# Side-chain swaps in a minibinder against a Streptomyces CopG domain protein

The target was the ribbon-helix-helix protein CopG domain-containing protein from Streptomyces.

Target sequence: MTAEFHMKLDEGMLGYFREIADEMAGRFGISRAEAVARVSERYGGTEISPYPDLMCHELPEFWAYGLYYYPDDAGRLPTGDADAGVDLARLRIRPRPPEDSPVWTLRGDLRGGGEA

Starting binder sequence: MSKEELEEKREELRDKIGGIIIRLAKQAGVDTSEMEDEFEETKDSEEMFQLVYNYLEIVKEEADERNKKKIEAFMEYVKQYM

Computed backbone of the complex, before any changes:
Amino acid sequence: MTAEFHMKLDEGMLGYFREIADEMAGRFGISRAEAVARVSERYGGTEISPYPDLMCHELPEFWAYGLYYYPDDAGRLPTGDADAGVDLARLRIRPRPPEDSPVWTLRGDLRGGGEA
Amino acid sequence: MSKEELEEKREELRDKIGGIIIRLAKQAGVDTSEMEDEFEETKDSEEMFQLVYNYLEIVKEEADERNKKKIEAFMEYVKQYM
């Protein structure tokens, strides 16, 4: 398990998930630590295919929106491509991961004592 | 991969690849109404992959340089299942 995310990721997929986290932090004004926690909460325990997984062909902001917001009543999300069918002001934000969740990997060393 | 495994993968992936190209096309400023209609009408998954590949060639020409590279990578992915 990497120290950053709760999925086993090769170098390419690690880079892609970092892009997603960066989009979340920049777009939604949350810390990178929170963005990483939200990614791990959603994908933790999921087997991620070697790079380039099918998901990599989406723009990273597509995943960022889905990780941060619930869809609207019609099941729609902003796609990050200026698809204008969705009112951002009315979307509900997914709950911040609980503070005691292990997904908060960037607040300190996961092992506390130097596990690699 | 056997022909049966390939067809199962095409069926599994067809809606996902359709969604991806639509989003890439919208980002590039390409009208998606025609391709959406064709994707909805297409029953054969092999034909769907061919349609997506052909539309990606069009979308690639309209995209900025960053997204051109993403589209080219996606075309390579789609091609594996054609």
């Amino acid at each position: 398990m990497t120290a950053e995310f709760h999925m086993k990721l090769d170098e390419g997929m690690l880079g892609y998930f970092r892009e997603i986290a960066d989009e979340m932090a920049g777009r939604f004004g949350i810390s990178r630590a929170e963005a990483v926690a939200r990614v791990s909460e959603r994908y933790g325990g999921t087997e991620i295919s070697p790079y380039p997984d099918l998901m990599c062909h989406e723009l990273p902001e597509f995943w960022a929106y889905g990780l941060y917001y619930y869809p609207d009543d019609a099941g729609r999300l902003p796609t990050g491509d200026a698809d204008a069918g969705v009112d951002l002001a009315r979307l509900r934000i997914r709950p911040r991961p609980p503070e005691d969740s292990p997904v908060w990997t960037l607040r300190g060393d996961l092992r506390g004592g130097g596990e690699a | 991969m056997s022909k049966e495994e390939l067809e199962e993968k095409r069926e599994e992936l067809r809606d996902k690849i359709g969604g991806i190209i639509i989003r890439l096309a919208k980002q590039a400023g390409v009208d998606t109404s025609e391709m959406e209609d064709e994707f909805e009408e297409t029953k054969d998954s092999e034909e769907m992959f061919q349609l997506v590949y052909n539309y990606l060639e069009i979308v690639k020409e309209e995209a900025d340089e960053r997204n051109k590279k993403k589209i080219e990578a996606f075309m390579e992915y789609v091609k594996q299942y054609m």

All structures and binding outcomes described here were predicted by computer rather than measured.

## K16W and Y77H

Computed against the starting design, K16W with Y77H was strongly negative for binding. The binder's Lys16, in helix 1, had rested against target Leu54, and its Tyr77, in helix 4, against Leu54 and His57. The variant had no reliable placement on the target, and neither swap could be blamed alone.

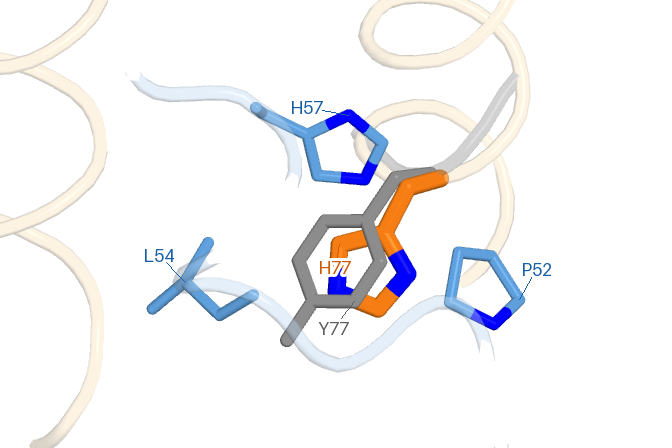
Y77H overlaid on the earlier pose, with the old side chain gray, the new one orange and target Pro52, Leu54 and His57 blue. The close-ups each come from a single predicted structure, whose polar contacts are dashed; a bond that most other predictions lack is treated as absent in the text.

## Q27K and V59I

The binder received Q27K and V59I, and predicted binding improved. Like the glutamine before it, Lys27 in helix 1 touched target Leu59, but it added a salt bridge to Glu61 and a hydrogen bond to the Gly80 backbone. These plausibly outweighed repulsion from the target's nearby Arg27. Binder position 59, in helix 3, made no lasting contact before or after. This variant became the current lead.

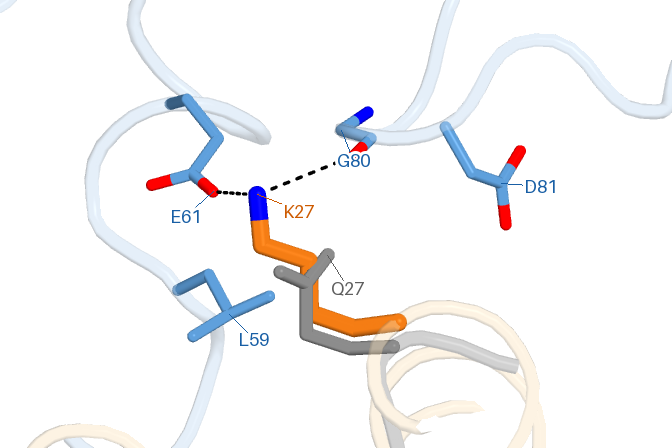
Q27K beside target Leu59, Glu61, Gly80 and Asp81.

## R23L and R66V

Modelling suggested that R23L with R66V severely hindered recognition of the target. Binder Arg23, in helix 1, had formed a salt bridge with target Glu58 and lain against Phe62 and Thr79. Binder Arg66, in helix 4, had paired with target Glu23. Hydrophobic side chains cannot replace such charge pairs, perhaps explaining why no convincing complex emerged.

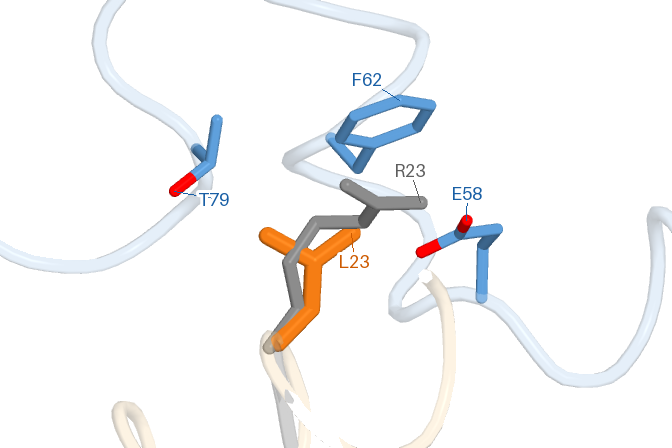
R23L overlaid on the earlier pose, near target Glu58, Phe62 and Thr79.

## L24T and F74Q

With L24T and F74Q, the modelled interaction lost much of the current lead's strength. Binder Leu24 had covered target Leu59, while binder Phe74 had met target His57. Smaller, more polar side chains probably weakened this packing, though the variant's position was too uncertain to show it.

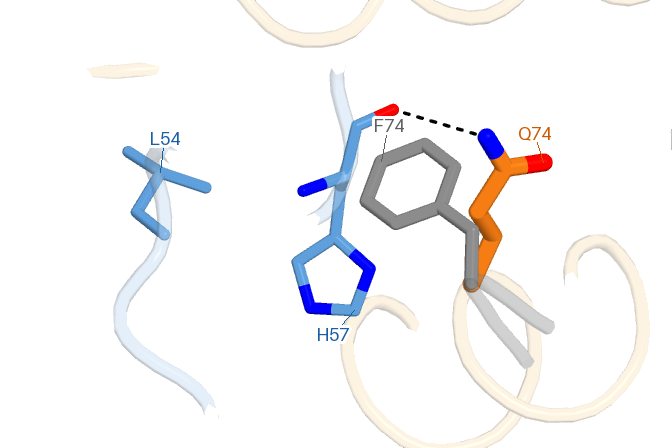
F74Q beside target Leu54 and His57.

## R23M and Y77L

Versus the current lead, R23M with Y77L was predicted to bind far worse. Methionine lacked the charge to pair with target Glu58, and leucine offered no ring to target Leu54 and His57. Either loss might have left the binder without a well-defined fit.

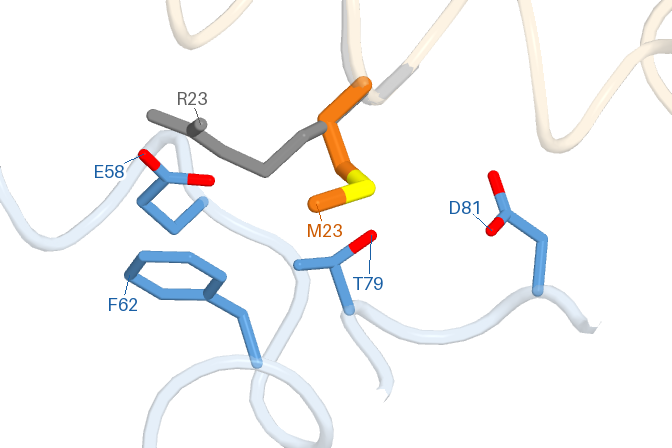
R23M overlaid on the earlier pose, near target Glu58, Phe62, Thr79 and Asp81.

## L24H and K70R

The computed effect of L24H with K70R was positive for binding. Binder His24 kept the contact with target Leu59 and added a hydrogen bond to the His57 backbone.

In helix 4, Lys70 had touched target Leu59 and hydrogen-bonded to the backbones of Cys56 and Glu58. Arg70 retained only the Cys56 bond, but formed a salt bridge with target Glu19 and leaned against His57 and Pro60. Arginine's broad charged end can serve several partners at once.

Together the new contacts apparently outweighed lost packing between binder Arg23 and target Glu58, and between binder Lys26 and target Asp81. Both swaps were carried forward.

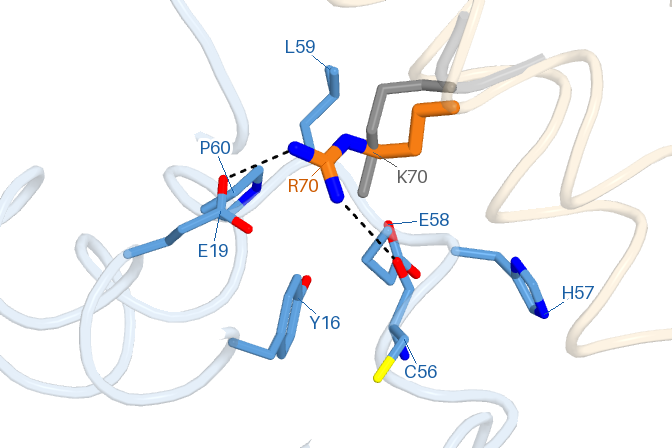
K70R among target Glu19, Cys56, His57, Glu58, Leu59 and Pro60.

## F74M and Y77V

F74M and Y77V were introduced, and predicted binding declined steeply. Both binder rings had lain against target His57, with Tyr77 also reaching Leu54. No dependable pose remained, suggesting that this patch needed ring shape or bulk as well as hydrophobicity.

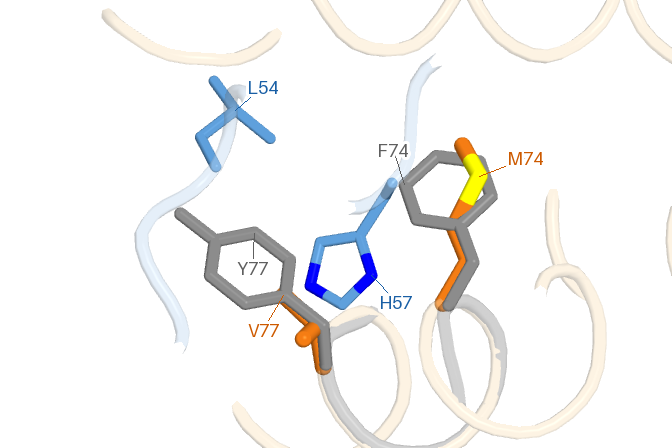
F74M and Y77V overlaid on the earlier pose, near target Leu54 and His57.

## I20V and K26A

The model suggested that I20V with K26A left recognition about the same. In helix 1, Ile20 had touched target Leu54, His57 and Glu58, whereas the shorter valine reached only His57. Binder Lys26 had merely grazed target Ala82, so alanine gave up little. The binder shifted, and a new salt bridge from its Arg23 to target Asp81 may have offset the lost packing. Neither swap was kept.

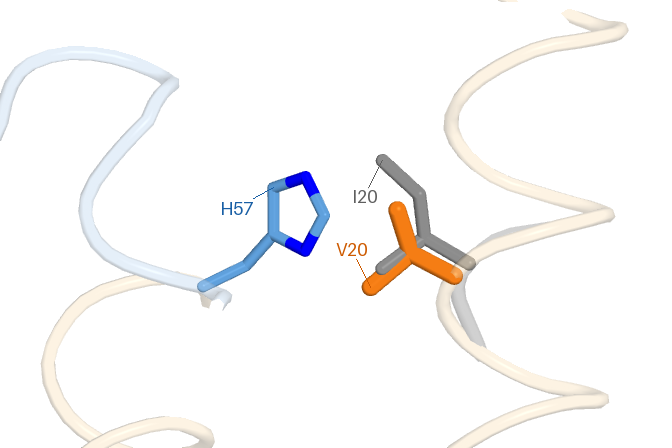
I20V near target His57, with the old binder overlaid on the new pose.

## I20Y and R23Y

The I20Y and R23Y variant roughly kept the current lead's predicted strength. In a shifted pose, binder Tyr20 contacted target Leu54 and His57. Binder Tyr23 lay against target His57 and Glu58, replacing the salt bridge to Glu58 with a hydrogen bond. A charge at this position thus seemed dispensable in this pairing. The current lead was unchanged.

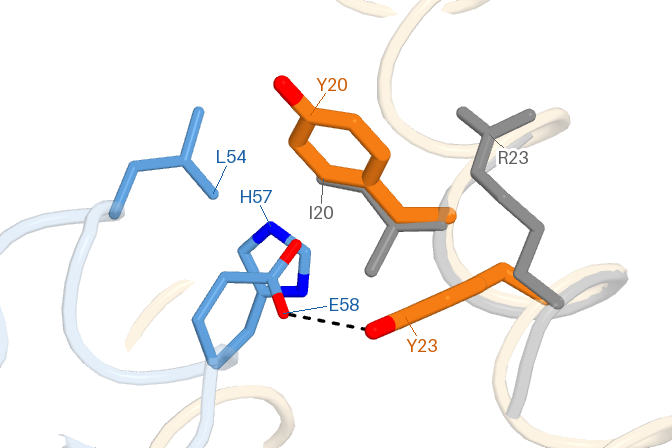
I20Y and R23Y near target Leu54, His57 and Glu58, with the old binder overlaid on the new pose.

## K16E and Y77H

Compared with the current lead, K16E with Y77H was expected to bind better. Binder Glu16 still touched target Leu54, while His77 preserved tyrosine's packing and added a hydrogen bond to target His57. Binder Ile17 and Phe74 now also met target Leu54, and binder Arg23 regained its packing against target Glu58. Both swaps joined the current lead.

Y77H had fared badly alongside K16W, which cast suspicion on the bulky tryptophan, although the rest of the binder had also changed since then.

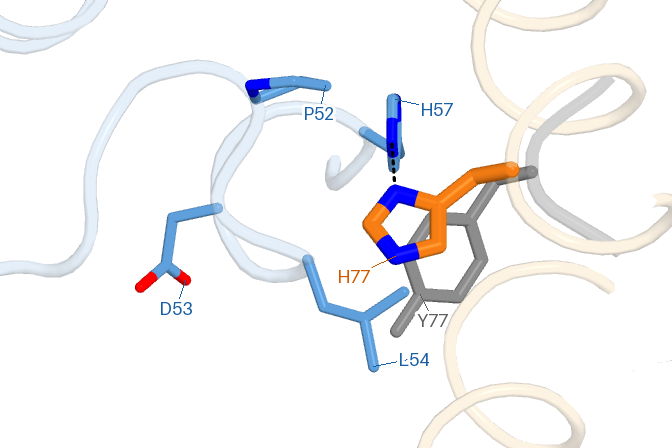
Y77H beside target Pro52, Asp53, Leu54 and His57.

## I17L and H77V

Computed against the current lead, I17L with H77V was strongly negative for binding. Binder Leu17 lost isoleucine's contact with target Leu54. Binder Val77 touched target Pro52 and Leu54 but gave up both packing and hydrogen bonding with His57. Helix 1 lost further packing, and new salt bridges elsewhere apparently could not compensate.

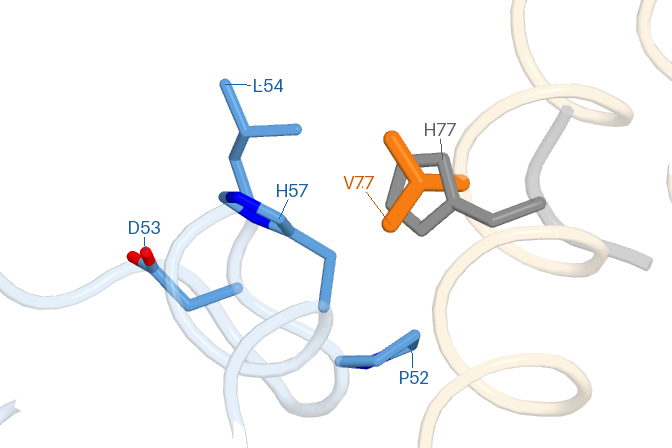
H77V beside target Pro52, Asp53, Leu54 and His57.

## R66M and R70K

The swaps R66M and R70K brought a large decline in predicted binding. Binder Arg66 had paired with target Glu19 and Glu23, whereas methionine found no stable partner. Binder Lys70 only brushed the target, losing arginine's bonds to Glu19 and Cys56. Lysine had served there in earlier designs, so the combined loss of helix 4's salt bridges was a likelier cause than lysine alone.

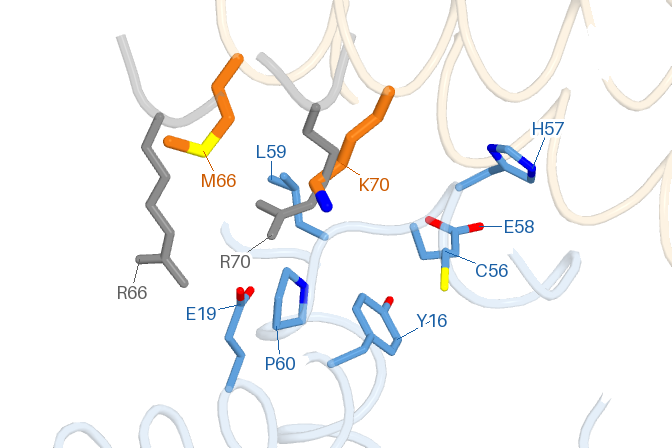
R66M and R70K near target Glu19, Cys56, His57, Leu59 and Pro60.

## R23V and A73R

Modelling indicated that R23V with A73R greatly hindered recognition. Valine could not reproduce binder Arg23's salt bridge to target Glu58. Binder Ala73 had just skimmed target His57, and a long arginine there may have crowded the interface. With no trustworthy pose, the two effects could not be separated.

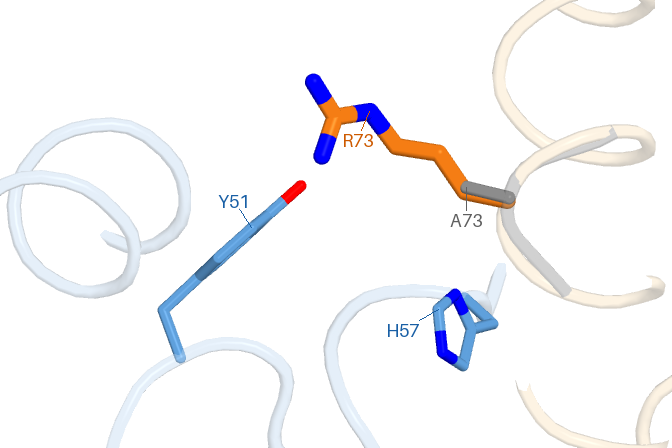
A73R overlaid on the earlier pose, near target Tyr51 and His57.

## K27Y and F74L

The modelled interaction of the K27Y and F74L variant was far weaker than the current lead's. Binder Tyr27 lay against target Leu59, Thr79 and Gly80 but lacked lysine's salt bridge to Glu61. Binder Leu74 still met target His57 but no longer Leu54. The added packing seemed a poor exchange for those losses.

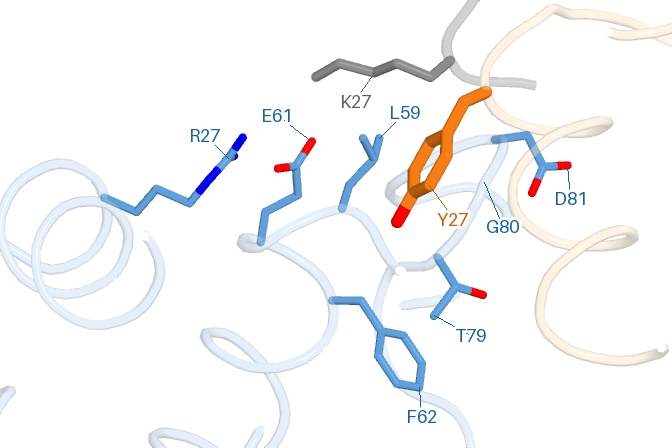
K27Y among target Arg27, Leu59, Glu61, Thr79 and Gly80.

## I17W and R23H

Versus the current lead, I17W with R23H was predicted to bind much worse. Tryptophan may have been too large where binder Ile17 had met target Leu54. Histidine, shorter than arginine or tyrosine, may have fallen short of target Glu58. The variant could not be placed firmly enough to check either idea.

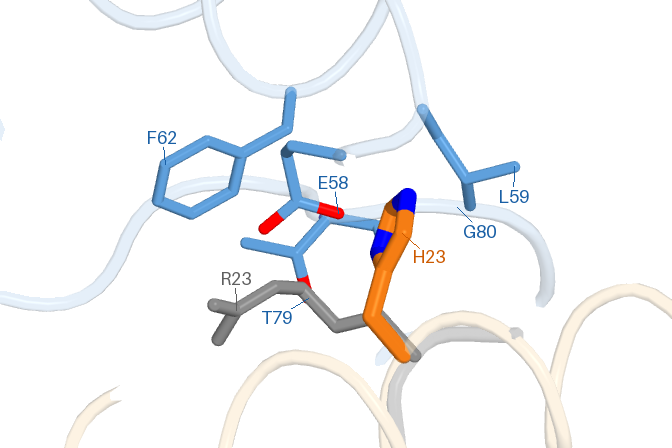
R23H overlaid on the earlier pose, near target Glu58, Phe62 and Thr79.

## K27L and A73Y

The computed effect of K27L with A73Y was heavily negative for binding. Leucine removed the charge that had paired with target Glu61, while tyrosine, like arginine earlier, added bulk near target His57. No credible bound arrangement emerged, and either swap could have contributed.

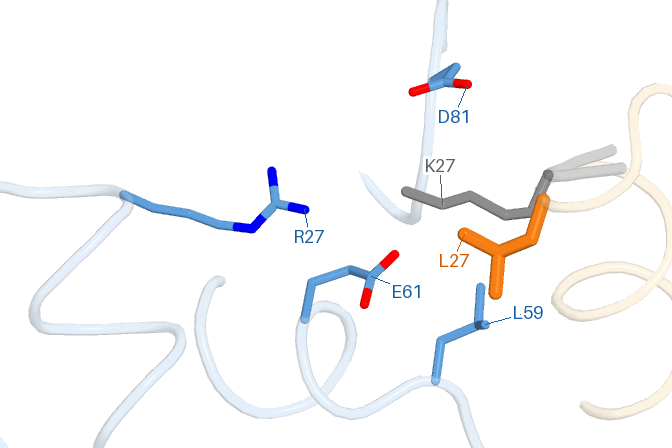
K27L overlaid on the earlier pose, near target Arg27, Leu59, Glu61 and Asp81.

## The final design

The best design carried K16E, L24H, Q27K, V59I, K70R and Y77H. It was predicted to bind far better than the start, with a confidently modelled interface.

Final binder sequence: MSKEELEEKREELRDEIGGIIIRHAKKAGVDTSEMEDEFEETKDSEEMFQLVYNYLEIIKEEADERNKKRIEAFMEHVKQYM

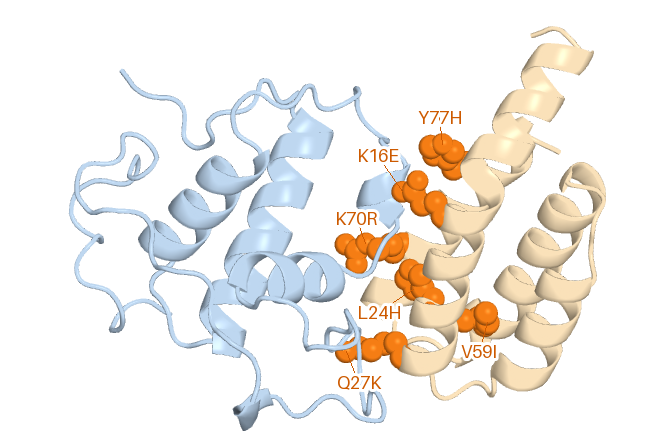
The final complex, with the target pale blue, the binder pale orange and side chains that differ from the start as orange spheres.

## What this target wants from a binder

The predictions favored packing around target Leu54, His57 and Leu59, flanked by positive charges facing the target's glutamates. Because the swaps came in pairs, preferences at single positions remained inferences.

On binder helix 1, the favored set was Glu16, Ile17 and Ile20 against target Leu54, His24 bonding to the target backbone, and Lys27 pairing with target Glu61. Binder position 23 suited a long side chain able to bond with target Glu58: arginine, or tyrosine when accompanied by Tyr20.

On helix 4, the models favored arginines at 66 and 70 for the patch formed by target Glu19 and Glu23. They also favored rings at 74 and 77 against target Leu54 and His57, with histidine at 77 supplying a hydrogen bond.

The predictions argued against replacing these rings with non-aromatic side chains, trading salt bridges for purely hydrophobic residues, or placing tryptophan at binder position 16 or 17 or a large residue at 73.